User: I have a nanobody and its target, a DUF3575 domain-containing protein from Bacteroidota.

Target: MSIRNLIIYALLILSNISSAQDKINNIRSSIKLSVNPLITDQYVGGIISLGFEVKLNQRFTFDLTSRLLKIGNTNNMAVMPALKYNFIKTTLFDYSVSIYSTNERLNKKKEYLNYKSNINGIGINSVIRYWFSRKKGVFFDFGLGCSFANKKYINYNLVYDNMEQNINKDSEYSWRPRFLFHFGWKIF

Starting nanobody: QVQLVESGGGLVQAGGSLRLSCAASESLFNIVDMGWFRQAPGPEREFVATINWRNGRTYYRNSVKGRFTISRDNAKNTVYLQMNNMKPEDTAVYYCAAEVENFFHPDIEIRYWGQGTQVTVSS

Predicted structure:
């Protein structure tokens, strides 16, 4: 299973949606969507992301992205507002950098350990936008980023013999990568 | 492909001691924790002990607290289980396990298992 095939399927789905958007001539706001199956040796699951962006001026864009991850016994829900700066624009590509906040709720269940955690951090994201059509406002975003985040544990429980032992686990900081693959569509 | 290699199992008299070792392959990149599970005749594989690879904090099943000690040597990518005051109910195949973060999505952890080592405690 390759990530290239996943991108192709997402492109095909969104191209059907994109044909309905053709009445908007001025790009001011967009909806972005990502559906990514995740397959590991042990688990099958996926990530769904939904994003909304609006141009603030010629240089700056506000972006709000929500992400749901579910694989195995792991659930993560994230809300990631961002301020994006568009610094290079070519015929087919826009290049930008953004500062984003990540605000996540994680639920994890293992045989011996259950916990929830809140994850909050700040990150930087580099984004390349490919325009399928600037006139129709249809594009694909590819982004790479990293955040520095605090993970605060809630109800950190050891589980064995039908018993639970609650432990006060210290919060921890970590660097967290972000990989962004979105199809986008101009609304207004 | 062998990612975890256990050693140190065997036969011991009740009250005796054994030390298990588990070396992780260097191909296991970004280990979060390592630990030990065991499977006695009959039921499912049960948790014994785990150690957080980053901060060294340990967690134990209640029935082994005070008798078993888990430790690590990060330089050798190795986890140890010192089992003291062993009882016949400790008889099981002991499996090493490692939880490894997915590089792209660190909230996803993949568990790898060793092949198991038999530990037998005689009366």
């Amino acid at each position: 299973m390759s990530i290239r095939n996943l991108i192709i399927y997402a492109l095909l789905i969104l191209s059907n949606i994109s044909s309905a958007q053709d009445k908007i001539n001025n790009i001011r706001s967009s909806i972005k969507l990502s559906v990514n199956p995740l397959i590991t040796d042990q688990y099958v699951g996926g990530i769904i992301s939904l994003g909304f962006e609006v141009k603030l001026n010629q240089r700056f864009t506000f972006d709000l992205t929500s992400r749901l991850l579910k694989i195995g016994n792991t659930n993560n829900m994230a809300v990631m507002p961002a301020l994006k700066y568009n610094f290079i624009k070519t015929t087919l590509f826009d290049y930008s950098v953004s500062i984003y906040s990540t605000n996540e709720r994680l639920n994890k269940k293992k045989e011996y350990l259950n916990y929830k955690s809140n994850i909050n951090g700040i990150g930087i994201n580099s984004v390349i936008r490919y325009w399928f059509s600037r006139k129709k406002g249809v594009f694909f975003d590819f982004g790479l980023g990293c955040s520095f985040a605090n993970k605060k544990y809630i109800n950190y429980n050891l589980v064995y013999d039908n018993m639970e032992q609650n432990i006060n686990k210290d919060s921890e900081y970590s660097w967290r990568p972000r990989f962004l693959f979105h199809f986008g569509w101009k609304i207004f | 492909q062998v990612q975890l290699v256990e050693s140190g199992g065997g036969l011991v008299q009740a009250g005796g001691s054994l030390r298990l070792s588990c070396a992780a392959s260097e191909s296991l990149f970004n280990i979060v924790d390592m630990g030990w599970f065991r499977q006695a005749p009959g039921p499912e594989r049960e948790f014994v002990a785990t150690i957080n690879w980053r901060n060294g904090r340990t967690y134990y099943r209640n029935s082994v607290k005070g008798r078993f000690t888990i430790s690590r040597d990060n330089a050798k990518n190795t986890v140890y289980l010192q089992m003291n005051n062993m009882k016949p109910e400790d008889t099981a195949v002991y499996y090493c396990a490692a939880e490894v973060e997915n590089f792209f999505h660190p909230d996803i952890e993949i568990r790898y298992w060793g092949q198991g080592t038999q530990v037998t405690v005689s009366s």

How does the binder sit?

Advisor: Its CDR3 loop lies across the target's strands. Binder Phe104 rests on target Phe179, while binder Asp107, Glu109 and Arg111 pair with opposite charges. Binder Asp33, Phe37, Phe47 and Thr50 gather around Tyr112 in a target loop. Numbering runs sequentially along each chain, without an antibody scheme. All structures and binding effects here come from computation rather than measurement.

User: Take that as the reference, replaced whenever a candidate beats it. What about swapping binder arginine 57 to histidine?

Advisor: This CDR2 arginine has no lasting target contact. The candidate ranks about the same, so the reference stays. Histidine finds no steady partner either, which probably explains the tie.

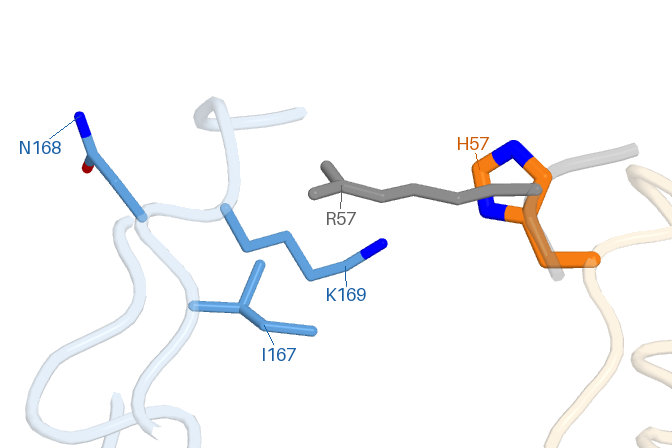
Arginine 57 to histidine near target Ile167, Asn168 and Lys169, with the old side chain gray, the new orange and target residues blue. The close-ups each come from a single predicted structure, whose polar contacts are dashed; the text follows the consensus of the predictions, so the two can differ.

User: And leucine 28 to isoleucine, arginine 54 to lysine and isoleucine 110 to threonine?

Advisor: Of these, only Ile110 in CDR3 holds a contact, against target Thr40 and Gln42. The candidate ranks better and becomes the reference. Ile28 stays uninvolved, Lys54 grazes target Glu172 and Tyr173, and Thr110 just brushes target Gln42. These light contacts don't explain the gain.

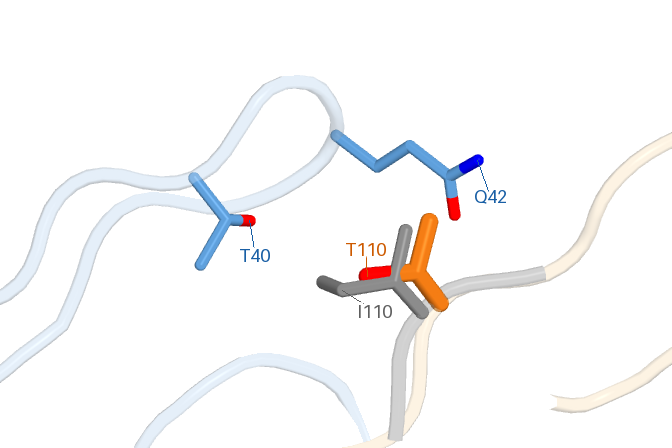
Isoleucine 110 to threonine, with target Thr40 and Gln42.

User: How about lysine 54 to asparagine, phenylalanine 104 to leucine and isoleucine 108 to methionine?

Advisor: Lys54 skims the target, while Phe104 and Ile108 lean on target Phe179 and Ile71. Together the swaps are predicted to impair binding. Asn54 loses touch, though Leu104 and Met108 keep their partners. Elsewhere, binder Asp33 loses its bonds to target Lys110 and Tyr112, which may account for the drop.

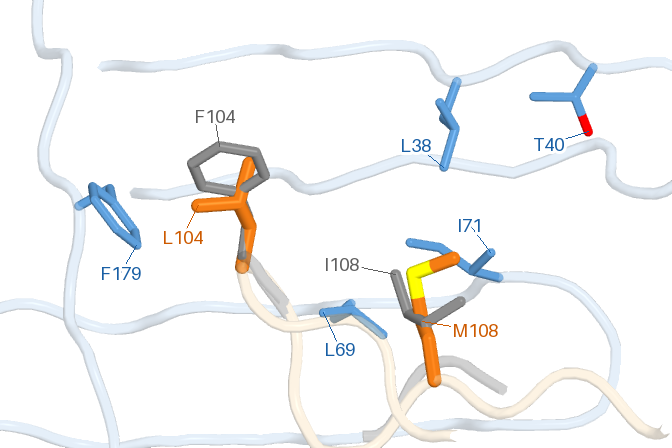
Isoleucine 108 to methionine and phenylalanine 104 to leucine, with target Leu69, Ile71 and Phe179.

User: What of aspartate 33 to serine, arginine 57 to serine and aspartate 107 to glutamate?

Advisor: Asp33 in CDR1 bonds to target Lys110 and Tyr112, and Arg57 now pairs with target Asp170. Asp107 forms a salt bridge with target Arg176 and hydrogen-bonds to Asn76. The ranking hardly moves, and the reference stands. Ser33 gives up those bonds, but Ser57 reaches the backbone of target Asn168, and Glu107 bridges target Arg67 as well as Arg176. Gains may offset losses.

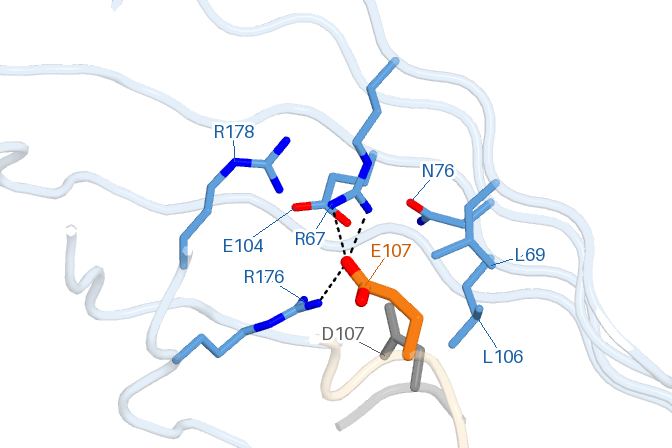
Aspartate 107 to glutamate, with target Arg67, Asn76 and Arg176.

User: Consider asparagine 55 to serine, phenylalanine 104 to glutamate and aspartate 107 to lysine.

Advisor: Asn55 grazes target Asp170, Phe104 lies on target Phe179, and Asp107 pairs with target Arg176. This candidate ranks far worse. The binder shifts, Ser55 has no steady partner, and Glu104 and Lys107 scarcely reach theirs. A charge against an aromatic ring and a lysine facing an arginine are both plausible causes.

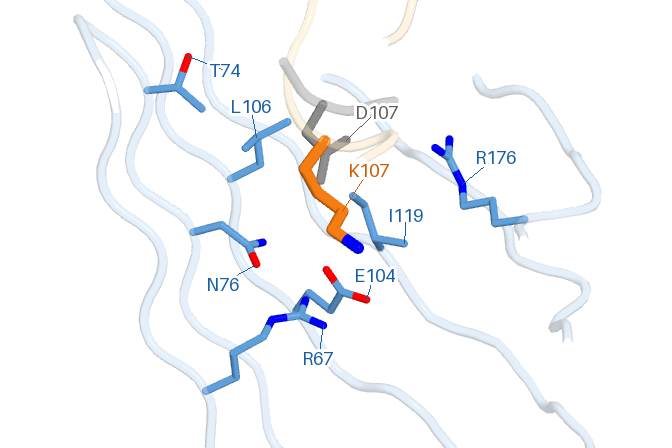
Aspartate 107 to lysine, with target Arg67, Glu104 and Arg176.

User: What happens with arginine 57 to glycine, isoleucine 108 to asparagine and arginine 111 to glutamine?

Advisor: Arg57 pairs with target Asp170, and Ile108 sits on target Ile71. Arg111 holds target Glu111 and makes a backbone hydrogen bond with Gln42. Predicted binding suffers, and the pose moves. Gly57 makes no steady contact, Asn108 stays on target Ile71, and Gln111 turns to target Tyr112. Lost charge pairing and a polar group on a greasy surface could each contribute.

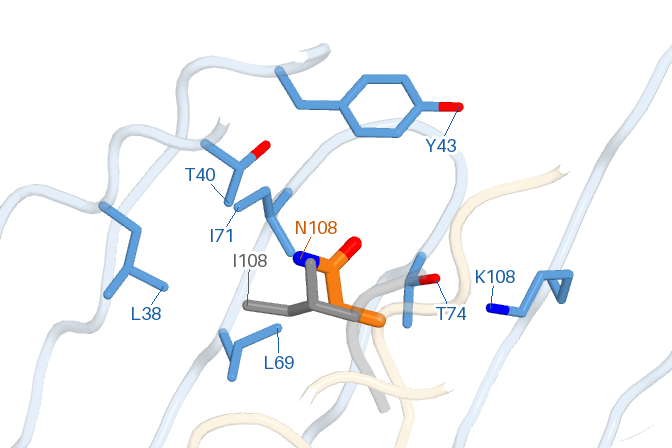
Isoleucine 108 to asparagine, with target Leu69 and Ile71.

User: And glutamate 99 to aspartate alone?

Advisor: Glu99 in CDR3 only brushes target Lys110 and Tyr112. The swap is predicted to improve binding, giving a new reference. Asp99 forms a salt bridge with target Lys110. The charge is unchanged, so the shorter side chain probably positions it better.

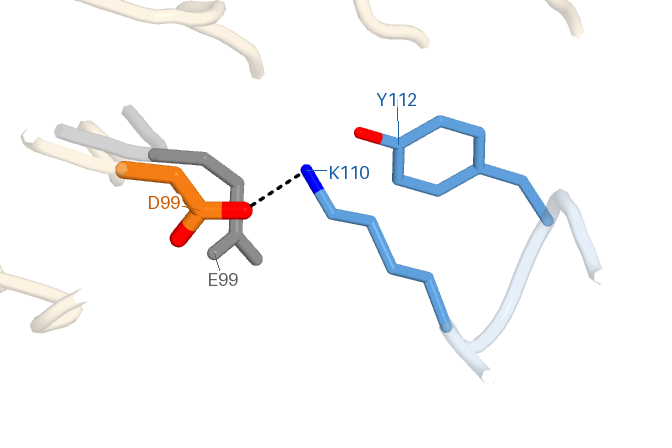
Glutamate 99 to aspartate, with target Lys110 and Tyr112.

User: What about asparagine 55 to aspartate, arginine 57 to tyrosine and glutamate 101 to proline?

Advisor: In this reference, Asn55 grazes target Lys169, Arg57 skims target Tyr156, Ile167 and Asn168, and Glu101 has no steady partner. The candidate ranks better and takes over. Asp55 forms a salt bridge with target Lys169, and Tyr57 settles onto target Leu158 and Ile167, while Pro101 stays uninvolved. Both new interactions suit their surroundings, though no swap can be credited individually.

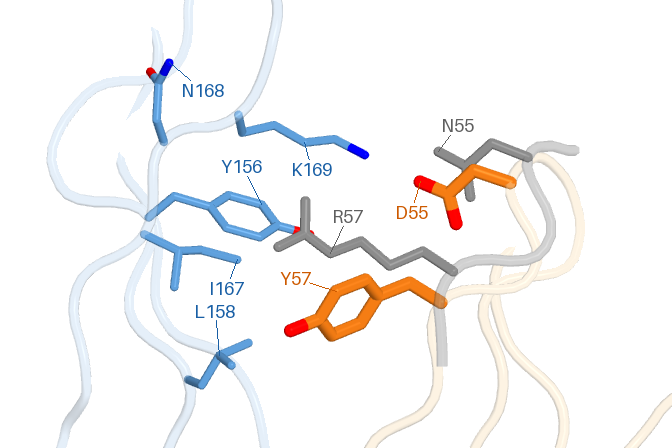
Arginine 57 to tyrosine and asparagine 55 to aspartate, with target Leu158, Ile167 and Lys169.

User: How does tyrosine 59 to aspartate fare?

Advisor: This CDR2 tyrosine nestles against target Tyr112, Leu113 and Leu158 and hydrogen-bonds to Tyr156. Replacing it ranks worse. Asp59 keeps only target Leu158, and a small charged group seems a poor substitute for the ring on this largely hydrophobic patch.

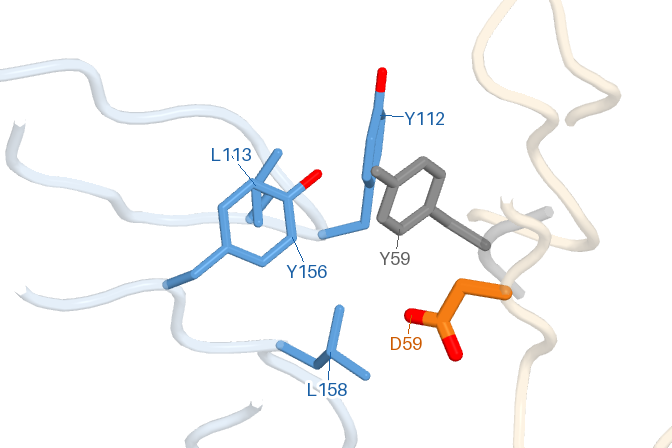
Tyrosine 59 to aspartate, with target Tyr112, Leu113, Tyr156 and Leu158.

User: Take tyrosine 57 to lysine, tyrosine 59 to threonine and arginine 111 to serine.

Advisor: The tyrosines cover the patch around target Leu158, and Arg111 pairs with target Glu111. The combination is predicted to impair binding severely. In a shifted pose, Lys57 finds target Asp170, Thr59 touches target Leu158 and Ile167, and Ser111 keeps only the backbone bond with target Gln42. Binder Asp33 also loses its grip. The new salt bridge apparently cannot repay these losses.

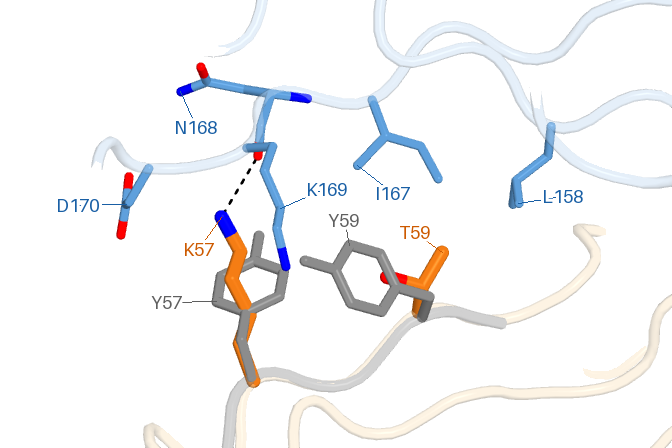
Tyrosine 59 to threonine and tyrosine 57 to lysine, with target Leu158, Ile167 and Asp170, the old binder laid onto the new pose.

User: And phenylalanine 104 to methionine?

Advisor: Phe104 rests on target Phe179. Predicted binding is essentially unchanged, so the reference remains. Met104 keeps that contact and reaches target Phe181, suggesting that a flexible hydrophobic chain can replace the ring.

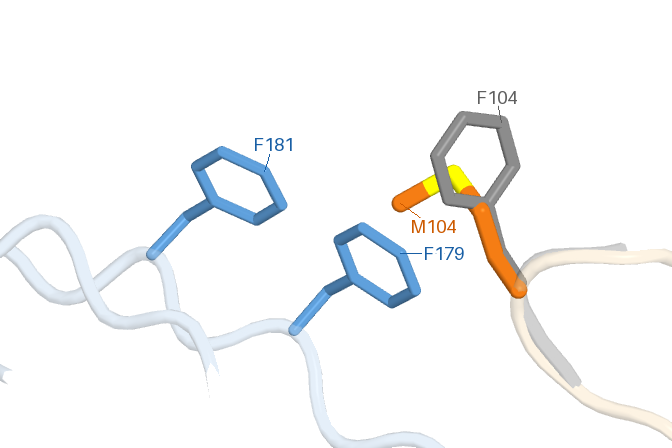
Phenylalanine 104 to methionine, with target Phe179 and Phe181.

User: Suppose phenylalanine 104 to methionine comes with tyrosine 59 to tryptophan and proline 106 to phenylalanine?

Advisor: Phe104 and Pro106 lie on target Phe179 and Pro177, while Tyr59 fills its patch and bonds to target Tyr156. This candidate ranks worse. The new residues keep those neighbors, but Trp59 lacks the hydrogen bond. Since Met104 alone is neutral, suspicion falls on that missing bond or on losing proline's restraint of the loop.

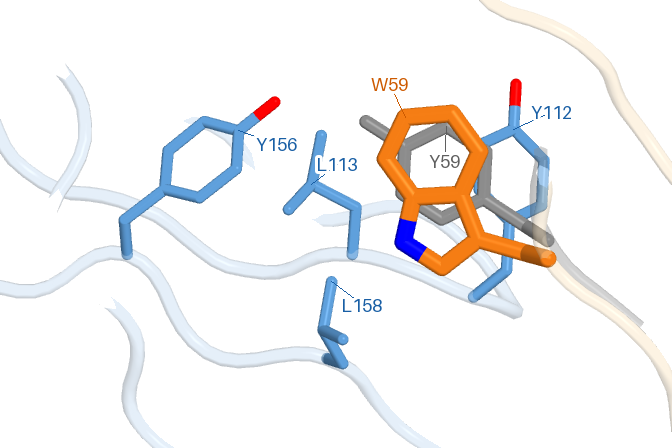
Tyrosine 59 to tryptophan, with target Tyr112, Leu113, Tyr156 and Leu158.

User: What about aspartate 33 to leucine, aspartate 99 to histidine and phenylalanine 104 to leucine?

Advisor: Both aspartates form salt bridges with target Lys110 and hydrogen bonds with Tyr112, and Phe104 meets target Phe179. The result ranks far worse. Leu33 hardly reaches the target, His99 touches target Lys110 and Tyr112 without those bonds, and Leu104 keeps its partner. Removing both acids from around the lysine is the likeliest cause.

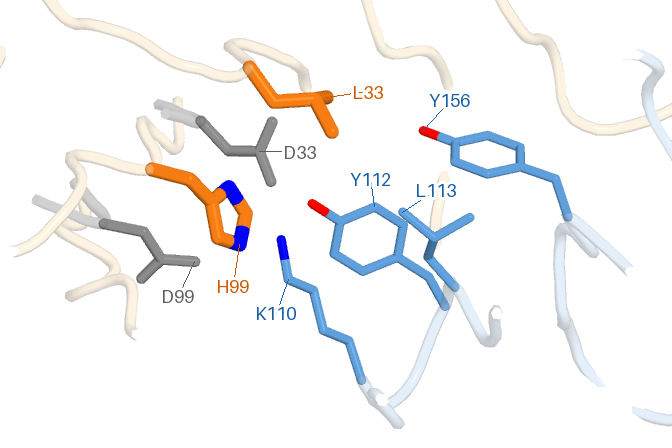
Aspartate 33 to leucine and aspartate 99 to histidine, with target Lys110 and Tyr112.

User: How about tyrosine 57 to serine, aspartate 99 to glutamate and threonine 110 to tyrosine?

Advisor: Tyr57 covers target Leu158 and Ile167, Asp99 bonds to target Lys110 and Tyr112, and Thr110 grazes target Gln42. These swaps are predicted to impair binding. The new Tyr110 bonds to target Asp41 and leans on Gln42, but Ser57 loses contact. Glu99 keeps the salt bridge without the hydrogen bond. Those losses probably outweigh the gain, consistent with the earlier preference for Asp99.

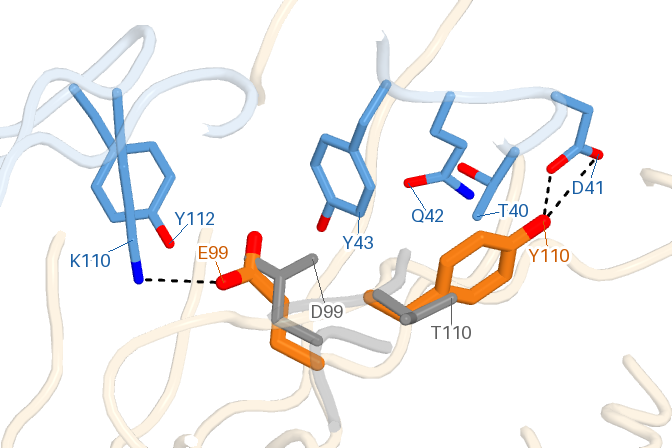
Threonine 110 to tyrosine and aspartate 99 to glutamate, with target Asp41, Gln42, Lys110 and Tyr112.

User: And tyrosine 59 to methionine?

Advisor: Tyr59 combines hydrophobic contact with a hydrogen bond to target Tyr156. Methionine ranks worse. It still touches target Tyr112, Leu113 and Leu158 but lacks that bond, as does every replacement tried here. The ring and its hydroxyl may well work together.

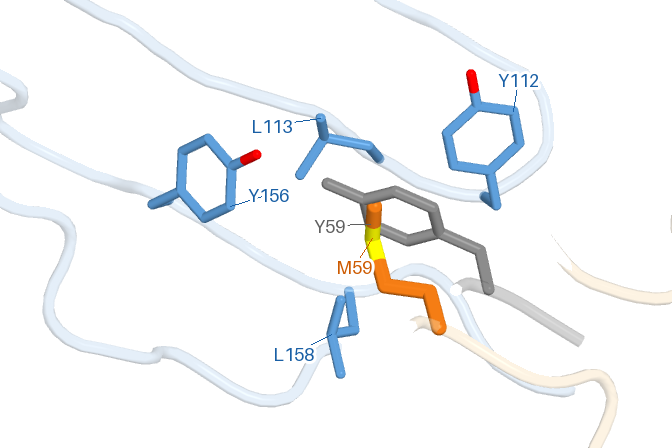
Tyrosine 59 to methionine, with target Tyr112, Leu113, Tyr156 and Leu158.

User: What does threonine 110 to valine do?

Advisor: Thr110 only skims target Gln42. The candidate ranks level with the reference and doesn't replace it. The similarly shaped valine brushes target Gln42 and Tyr43, so the hydroxyl seems to contribute little.

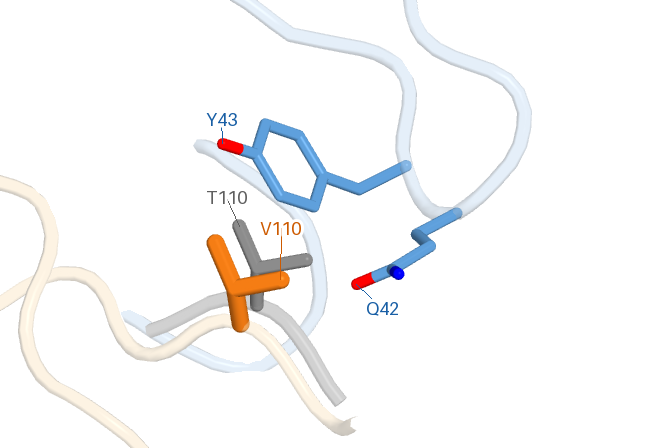
Threonine 110 to valine, with target Gln42 and Tyr43.

User: Consider aspartate 107 to lysine, isoleucine 108 to valine and arginine 111 to lysine.

Advisor: Asp107 pairs with target Arg176, Ile108 lies on target Leu69 and Ile71, and Arg111 pairs with target Glu111. The candidate ranks far worse. No reliable placement emerges, so new contacts can't be described. Charge reversal is a suspect, since both candidates carrying Lys107 fall sharply, but it is never tested alone.

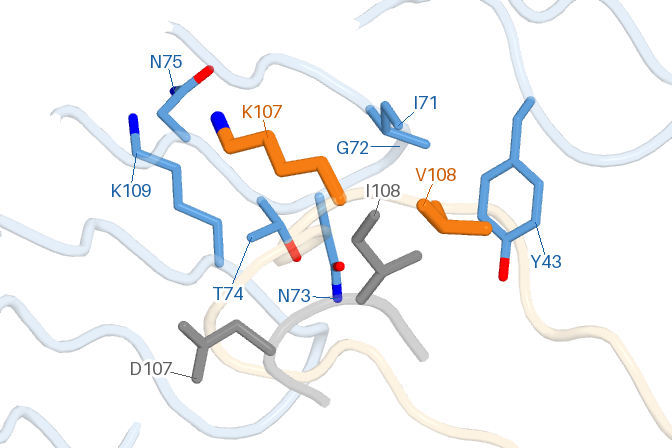
Aspartate 107 to lysine and isoleucine 108 to valine, with target Ile71 and Thr74, the variant laid onto the earlier design's pose.

User: And threonine 50 to valine?

Advisor: Thr50 in CDR2 sits against target Tyr112. The swap leaves predicted binding about the same, and the reference holds. Valine makes the same contact, suggesting that shape matters more than polarity here.

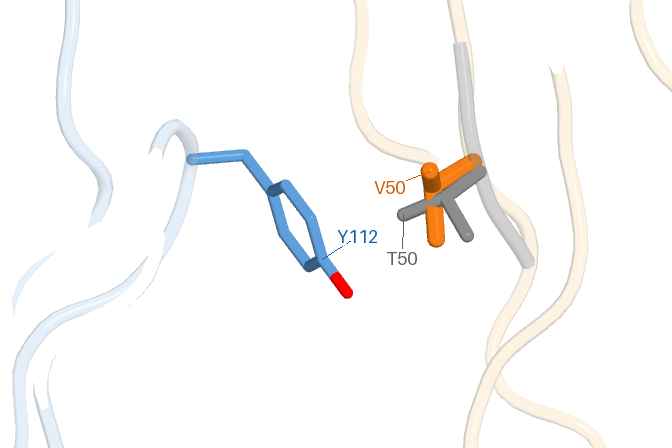
Threonine 50 to valine, with target Tyr112.

User: Which design comes out best overall?

Advisor: The current reference, which ranks far better than the start and has a confidently predicted interface. It carries Ile28, Lys54, Asp55, Tyr57, Asp99, Pro101 and Thr110.

Its sequence: QVQLVESGGGLVQAGGSLRLSCAASESIFNIVDMGWFRQAPGPEREFVATINWKDGYTYYRNSVKGRFTISRDNAKNTVYLQMNNMKPEDTAVYYCAADVPNFFHPDIETRYWGQGTQVTVSS

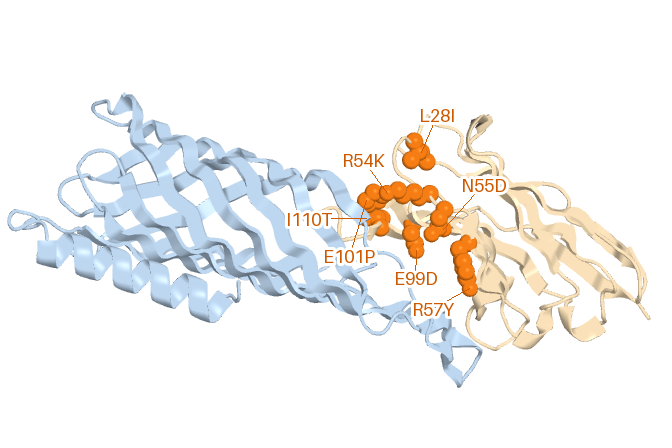
The whole final complex, with the target pale blue, the binder pale orange and side chains that differ from the start as orange spheres.

User: So what does this target want from a binder?

Advisor: The predictions favor acids facing its basic residues: binder Asp33 and Asp99 at target Lys110, Glu109 at target Lys108 and Lys110, Asp55 at target Lys169, and an acid at 107 facing target Arg176. Binder Arg111 supplies the opposite charge for target Glu111.

They also favor covering its hydrophobic patches. Binder Tyr57 and Tyr59 share the area around target Leu158, with Tyr59 also bonding to target Tyr156. In CDR3, phenylalanine or methionine at 104 suits target Phe179, Pro106 meets target Pro177, and Ile108 fits target Leu69 and Ile71. Binder positions 50 and 110 accept threonine or valine.

The clearest thing to avoid is replacing Tyr59, which ranks worse even as a lone swap. Combined swaps also argue, less directly, against lysine at 107, a charge at 104, and removing both acids at 33 and 99.